# Fitting a helical minibinder to the strands of an esterase

An exposed run of β-strands is an awkward surface to bind, because its hydrophobic side chains lie among polar groups that need new partners once water is displaced. The site on this Lactobacillaceae esterase was such a mixture, with charged loops beside it.

Target sequence: MNLLENLGIHQDLVTKDRVELSMPVQAKHLQPYGIVHGGINTVLAETAASLGANANVAPGRIAVGVNVTTQHLQAIREGVIFVVATPDHVGRTLQTWQARLLVNDRLTATATITLMNVPAPTNNHKH

Starting 85-residue minibinder: SNYEVDPNDPEDMQDFIELQAEEIELLARLQRLEARLQAMLESGEASAEEIAEKQREVSRRKQSVGQVAQIVLQGVQQIVAALQQ

Backbone model:
């Protein structure tokens, strides 16, 4: 079982210029005070950006996340977390993406994600 | 961050040169965005909400550029270290 399946993350839309995820809040996401762990916001944002970025790479390359910065705007206690990720820049070696997280149509977090388009990891020959 | 560049790998070096070109392009875009915000403030024609949204856009783009600058710095440091061997 991969991380996305374990967390209950649904891939509602994945395209080159927009990614939508949803995750119903479950007990395993919560801190002892009944608030979703802030790290969940970061995982959701990076996952969404990575899916979109990888739809944009040339064959033989992958997009690898290098930096994620998350702004946690509102505590999340219950409901469904919706994620929308869109690109700001899609270049040959660099991609920058923005993600917004919403619960009940209210913005609960934002993130900025930078990724690098690198050769796929199975090509390890050096000369 | 997990960015790696091998200066003896021509593909890595080509990618690093392109990364620097893309950083320069993003810096130029940020500078234009900042100039647009300044013009909005000076003209007085934009609403408070429009100004606030532009300020958030500037802040977001500064954050992206800062992240990219750190990646470029890591690449430079790796290349310099390799050349000193």
């Amino acid at each position: 079982m991969n991380l996305l399946e374990n967390l209950g993350i649904h891939q509602d839309l994945v395209t080159k210029d927009r990614v939508e995820l949803s995750m119903p809040v479950q007990a395993k996401h919560l801190q002892p005070y009944g608030i979703v762990h802030g790290g969940i916001n970061t995982v959701l944002a990076e996952t969404a950006a990575s899916l979109g970025a990888n739809a944009n790479v040339a064959p033989g390359r992958i997009a690898v996340g290098v930096n994620v910065t998350t702004q946690h705007l509102q505590a999340i206690r219950e409901g469904v977390i919706f994620v929308v990720a869109t690109p700001d820049h899609v270049g040959r070696t660099l991609q920058t993406w923005q993600a917004r997280l919403l619960v009940n149509d209210r913005l609960t977090a934002t993130a900025t994600i930078t990724l690098m388009n690198v050769p796929a990891p199975t090509n390890n020959h050096k000369h | 961050s997990n960015y790696e560049v091998d200066p003896n790998d021509p593909e890595d070096m080509q990618d690093f040169i392109e990364l620097q070109a893309e950083e320069i392009e993003l810096l130029a875009r940020l500078q234009r965005l900042e100039a647009r915000l300044q013009a909005m403030l000076e003209s007085g024609e934009a609403s408070a909400e429009e100004i606030a949204e532009k300020q958030r856009e500037v802040s977001r783009r500064k954050q992206s550029v800062g992240q990219v600058a750190q990646i470029v710095l890591q690449g430079v440091q790796q290349i310099v270290a390799a050349l000193q061997q």

All structures, contacts and outcomes here were computed, and no affinity was measured. Each round changed the incumbent, the best design up to that point.

## The contacts at target H89 and T112

Round 1 made R29→K in binder helix 1, where arginine had hydrogen-bonded to target H89. Per the model, recognition probably remained intact, and the incumbent stayed. Lysine only grazed target D88 and H89, while binder E18 gained a salt bridge to target R92. The lost bond seemed either dispensable or compensated.

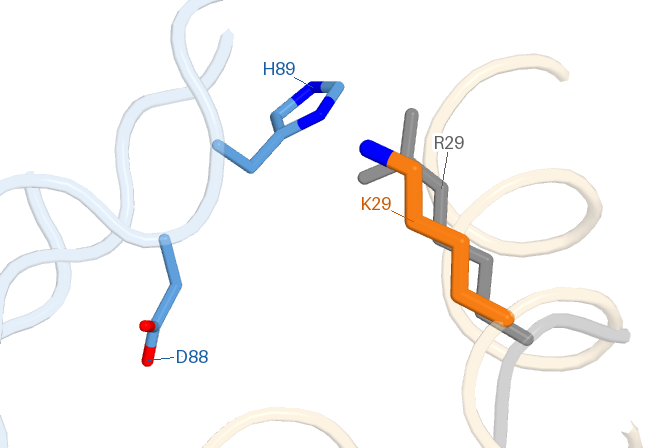
R29→K near target D88 and H89, with the old side chain gray, the new one orange and target residues blue. Here and below, any dashes link polar atoms that lie close in one sampled model; only those that persist from model to model count as bonds in the text.

Round 2 combined Y3→F in a binder loop with Q63→E and Q67→E in helix 2. The tyrosine had rested on target M116, and between them the glutamines had hydrogen-bonded to target T69, T112 and T114. The predicted outcome was a greatly destabilized complex, and the changes were dropped. No reliable pose emerged. Replacing amide donors with partly buried negative charges may have been costly, though no change was isolated.

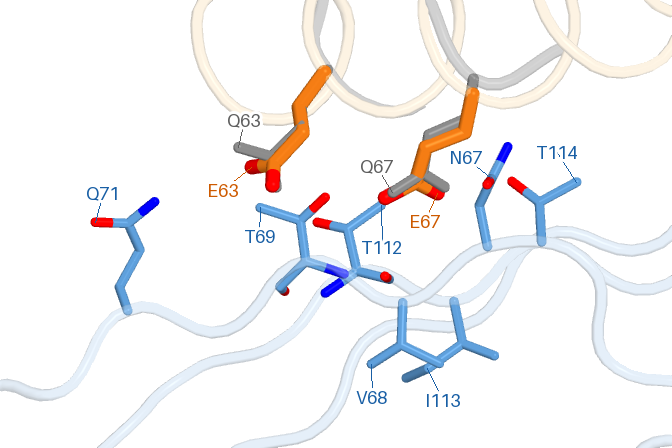
Q63→E and Q67→E, overlaid on the earlier pose, near target N67, T69, T112 and T114.

Round 3 made L26→I in helix 1, where leucine had lain against target H89. Following this change, the binder was predicted to bind more strongly and became the incumbent. Isoleucine kept that contact, binder E22 also settled against the histidine, and binder R61 and Q67 gained hydrogen bonds to the target's D88 backbone and N67, respectively. The β-branched shape may have seated both helices better.

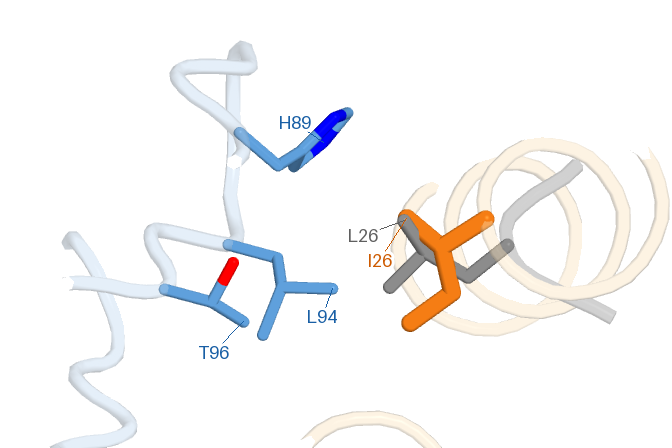
L26→I beside target H89, L94 and T96.

## Around target R92, T93 and D88

Round 4 combined D15→W and R29→T in helix 1 with R60→H in helix 2. The aspartate had paired with target R61 and R92 and touched T93. Binder R29 had hydrogen-bonded to target H89 and the D88 backbone, while binder R60 had paired with target D88 and touched Q98. Per the model, the set probably enhanced recognition, and all three changes were kept.

Tryptophan covered target T93 and M116, histidine hydrogen-bonded to target Q98 and touched T110, and threonine made no lasting contact. Added packing may have outweighed the lost salt bridges, but no single change could be credited.

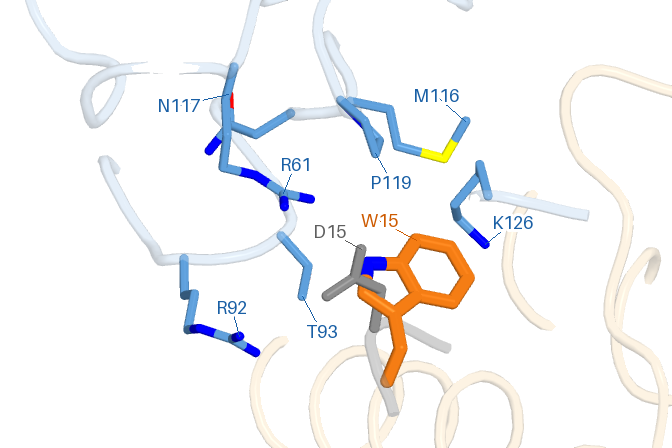
D15→W among target R61, R92, T93 and M116.

Round 5 made E18→D in helix 1, shortening a side chain that had packed and paired with target R92. The computed outcome was a complex of about equal stability, so the incumbent stayed. Aspartate kept the salt bridge without the packing, suggesting that the extra length contributed little.

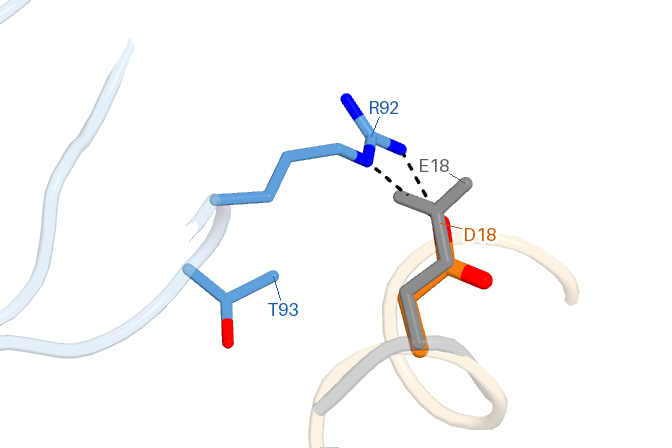
E18→D beside target R92 and T93.

Round 6 paired W15→E with Q63→E. The tryptophan had covered target T93 and M116, and the glutamine had hydrogen-bonded to target T112. Following these changes, predicted binding was much weaker, and neither was kept. Binder E15 only brushed the target, while binder E63 hydrogen-bonded to target T69. Lost aromatic packing, the cost of desolvating a charge, or both could have been responsible.

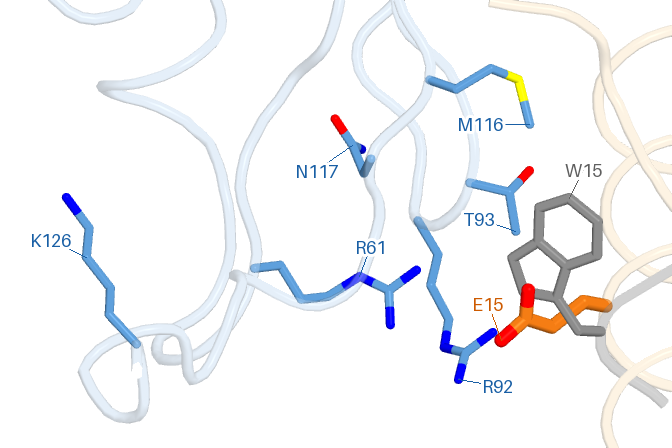
W15→E near target R61, R92, T93 and M116.

## Target L94 and its rim

Round 7 combined L19→F in helix 1 with R61→L and I71→A in helix 2. The leucine had touched target L94, the arginine had paired with target D88, and the isoleucine had touched target V66. Per the model, recognition was probably severely impaired, and the incumbent stood. The variant could not be placed reliably. Crowding by phenylalanine, a missing salt bridge and a gap left by alanine were all plausible causes.

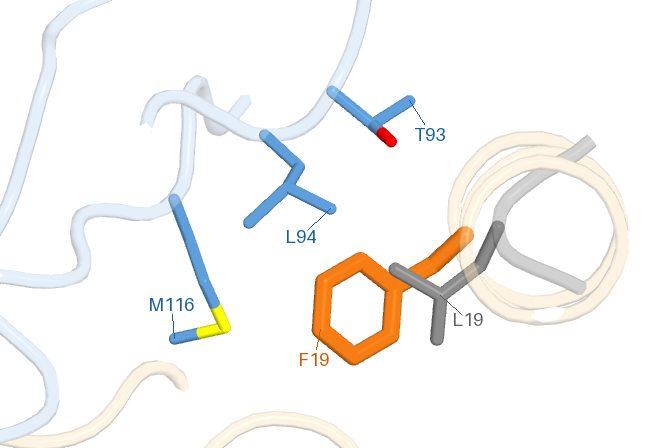
L19→F near target T93, L94 and M116.

Round 8 made T29→K at a binder position with no persistent target contact. The predicted outcome was essentially unchanged stability, and threonine stayed. Lysine hydrogen-bonded to target H89 and the D88 backbone, while binder H60 lost its bond to target Q98. As in round 1, bonds from position 29 appeared to add little.

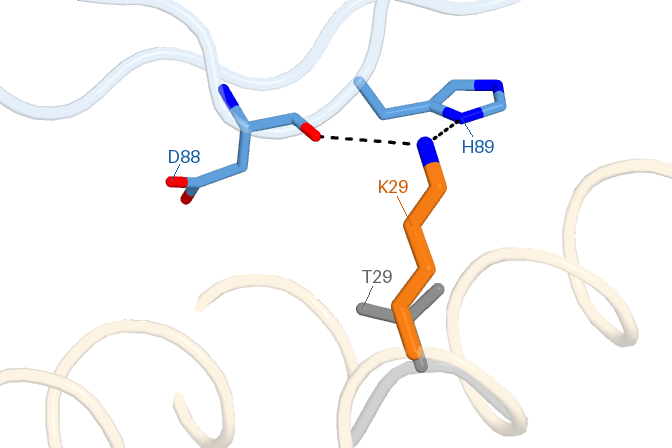
T29→K beside target D88 and H89.

Round 9 combined L19→H, I26→Q and Q63→T, whose original side chains had met target L94, H89 and T112, respectively. Following these changes, the binder was expected to bind far more weakly and was set aside. The model found no convincing arrangement. Making two nonpolar contacts polar may have hurt, though the threonine's effect could not be separated.

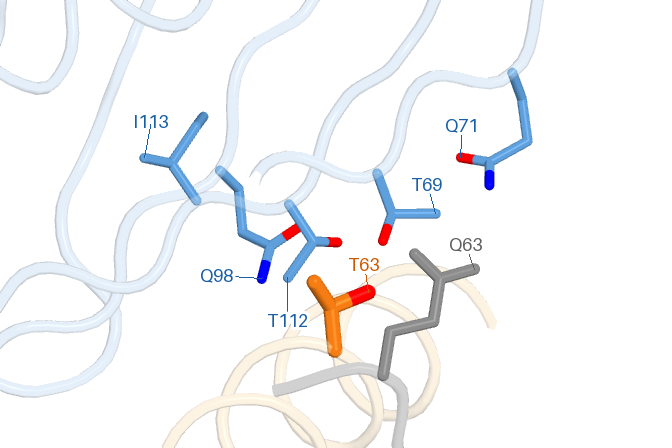
Q63→T, overlaid on the earlier pose, near target T69, Q98 and T112.

Round 10 made E25→D in helix 1, where glutamate had only skimmed target H89. Per the model, this probably impaired recognition, and it was dropped. Aspartate made no lasting contact, and the contacts did not explain the decline. Its lower helix propensity was one possibility.

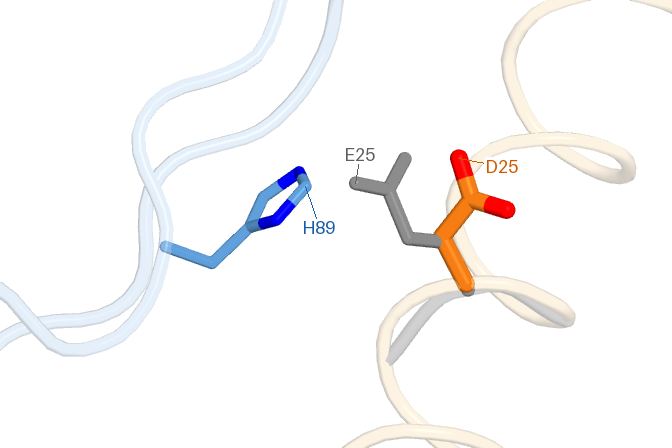
E25→D near target H89.

## The strands beneath binder helix 2

Round 11 paired A21→Q in helix 1 with Q63→G. The alanine had made no regular target contact, while the glutamine had packed and hydrogen-bonded against target T112. The predicted outcome was a more stable complex, and both changes entered the incumbent. Binder Q21 remained out of contact, and glycine scarcely reached target T112. Binder H60 moved its hydrogen bond from target Q98 to D88, so removing a side chain may have let its neighbours settle differently. Neither change was tested alone.

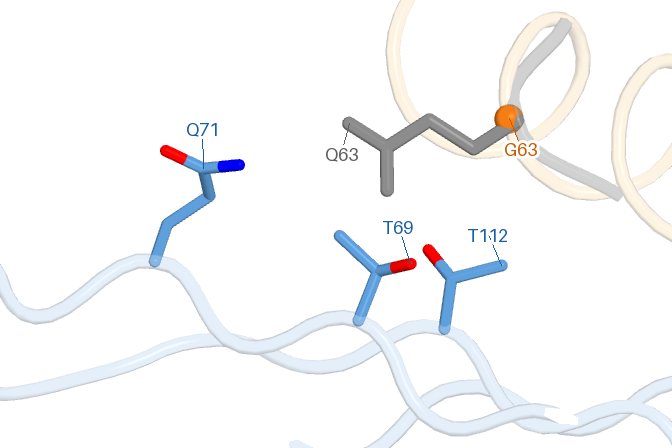
Q63→G near target T69, Q71 and T112.

Round 12 paired Y3→A with R61→K. The tyrosine had leaned on target M116, and the arginine had packed and paired with target D88. Following these changes, modelled binding was much weaker, and the incumbent stayed. Alanine lost the contact, and lysine kept only the salt bridge. Preserving charge apparently could not make up for lost packing at one or both positions.

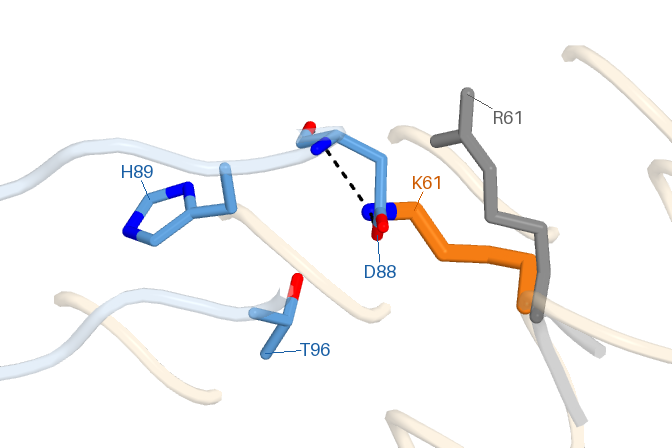
R61→K beside target D88, H89 and T96.

## From target V66 and M116 to the R92 loop

Round 13 combined E22→P in helix 1 with R61→E and I71→L. The glutamate had hydrogen-bonded to target H89, T93 and the backbone from R92 to L94. The arginine had paired with target D88, and the isoleucine had touched target V66, L94 and M116. Per the model, recognition probably suffered greatly, and the set was discarded. No dependable pose remained. Proline could have removed the bonding network and distorted the helix, while binder E61 could have repelled target D88.

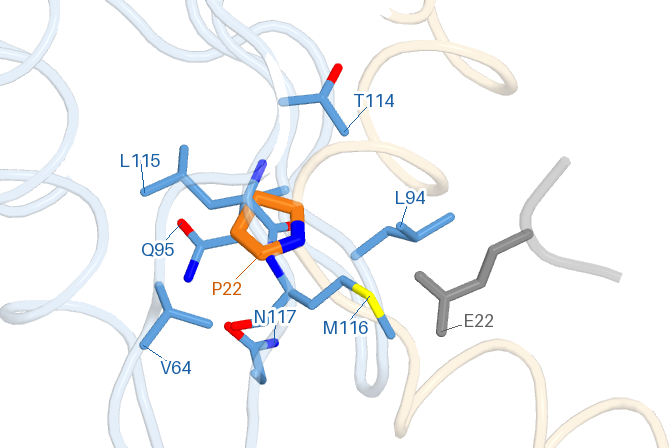
E22→P, overlaid on the earlier pose, with target L94, Q95, T114 and M116.

Round 14 paired Q14→E in helix 1 with I71→L. The glutamine had lacked a stable target partner, while the isoleucine had spanned target V66, L94 and M116. The computed outcome was a less stable complex, and neither change was kept. Glutamate found no partner either, leucine missed target L94, and binder E22 stopped packing against target H89. Poorer fit at position 71 seemed plausible, although the added charge could also have mattered.

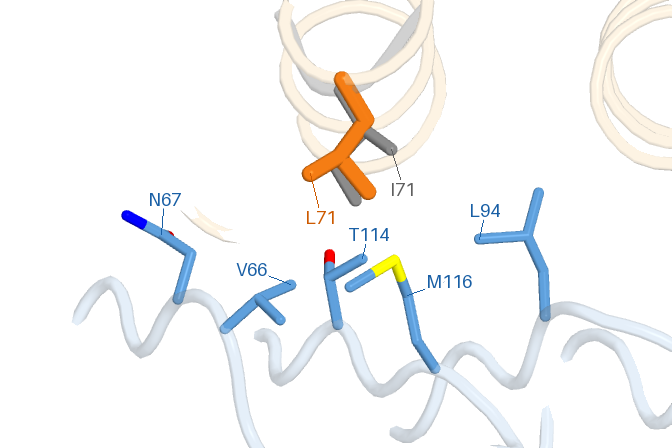
I71→L among target V66, L94 and M116.

Round 15 paired W15→E with L19→V, replacing side chains that had together covered target T93, L94, M116 and H127. Following these changes, predicted binding fell sharply, and the incumbent stood. The model could not settle on a pose. Both changes removed nonpolar surface, and the result echoed round 6 without isolating the tryptophan.

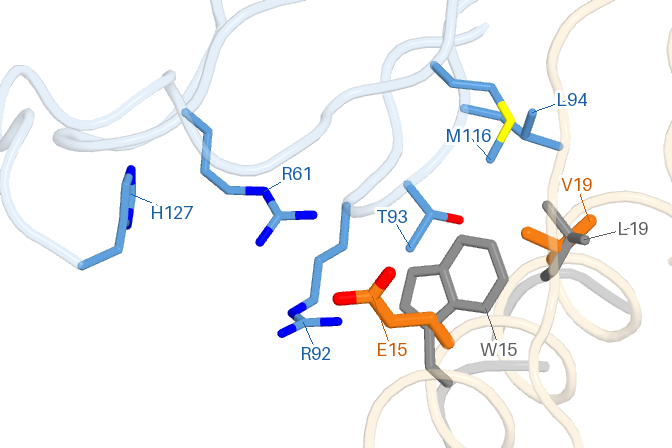
W15→E and L19→V near target T93, L94, M116 and H127.

Round 16 paired E18→D with G63→Q. The glutamate had formed a salt bridge with target R92, and the glycine had hardly met target T112. Per the model, the pair probably impaired recognition, and it was dropped. Aspartate kept the bridge and glutamine regained its bond to target T112, but binder H60 lost contact with target D88. Because E18→D had been neutral on an earlier incumbent, glutamine was the likelier cause.

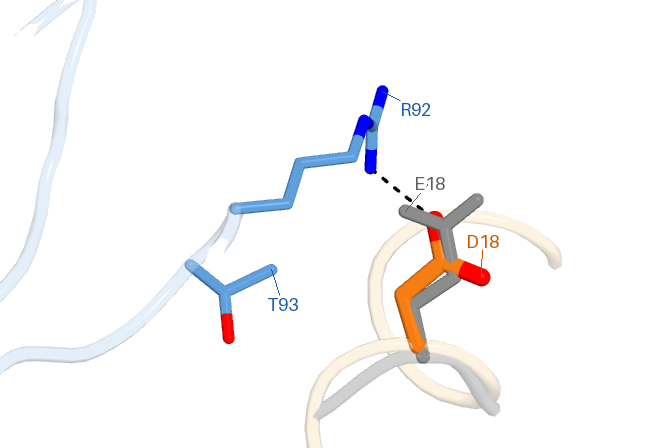
E18→D next to target R92 and T93.

## The whole interface

The best design came from round 11 and carried D15→W, A21→Q, L26→I, R29→T, R60→H and Q63→G. It was predicted to bind far better than the start, with a confidently modelled interface.

Final sequence: SNYEVDPNDPEDMQWFIELQQEEIEILATLQRLEARLQAMLESGEASAEEIAEKQREVSHRKGSVGQVAQIVLQGVQQIVAALQQ

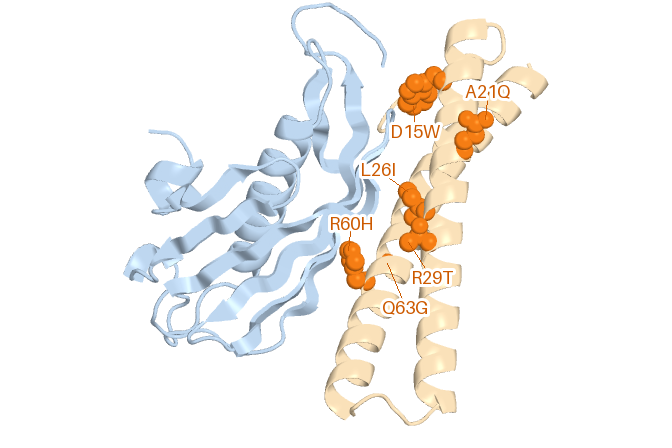
The final complex, with the target pale blue, the binder pale orange and side chains that differ from the start as orange spheres.

The predictions favored nonpolar cover over target V66, L94 and M116, supplied by binder Y3, W15, L19, V68 and I71. Binder I26 against target H89 was the only gain traced to a single change. Around this core, they favored designs with matched polar groups: binder E22 reaching the target's R92 to L94 backbone, an acid at binder position 18 facing target R92, binder H60 and R61 at target D88, and binder Q67 bonding to target T69 and T114. Glycine appeared to suit binder position 63, while position 29 was tolerant.

The predictions disfavored aspartate at binder position 25, along with variants that put acids at 15, 61, 63 or 67, placed proline at 22, or shrank or polarized the nonpolar contacts. Apart from position 25, these warnings came from combined changes, so they apply more firmly to the combinations than to any one residue.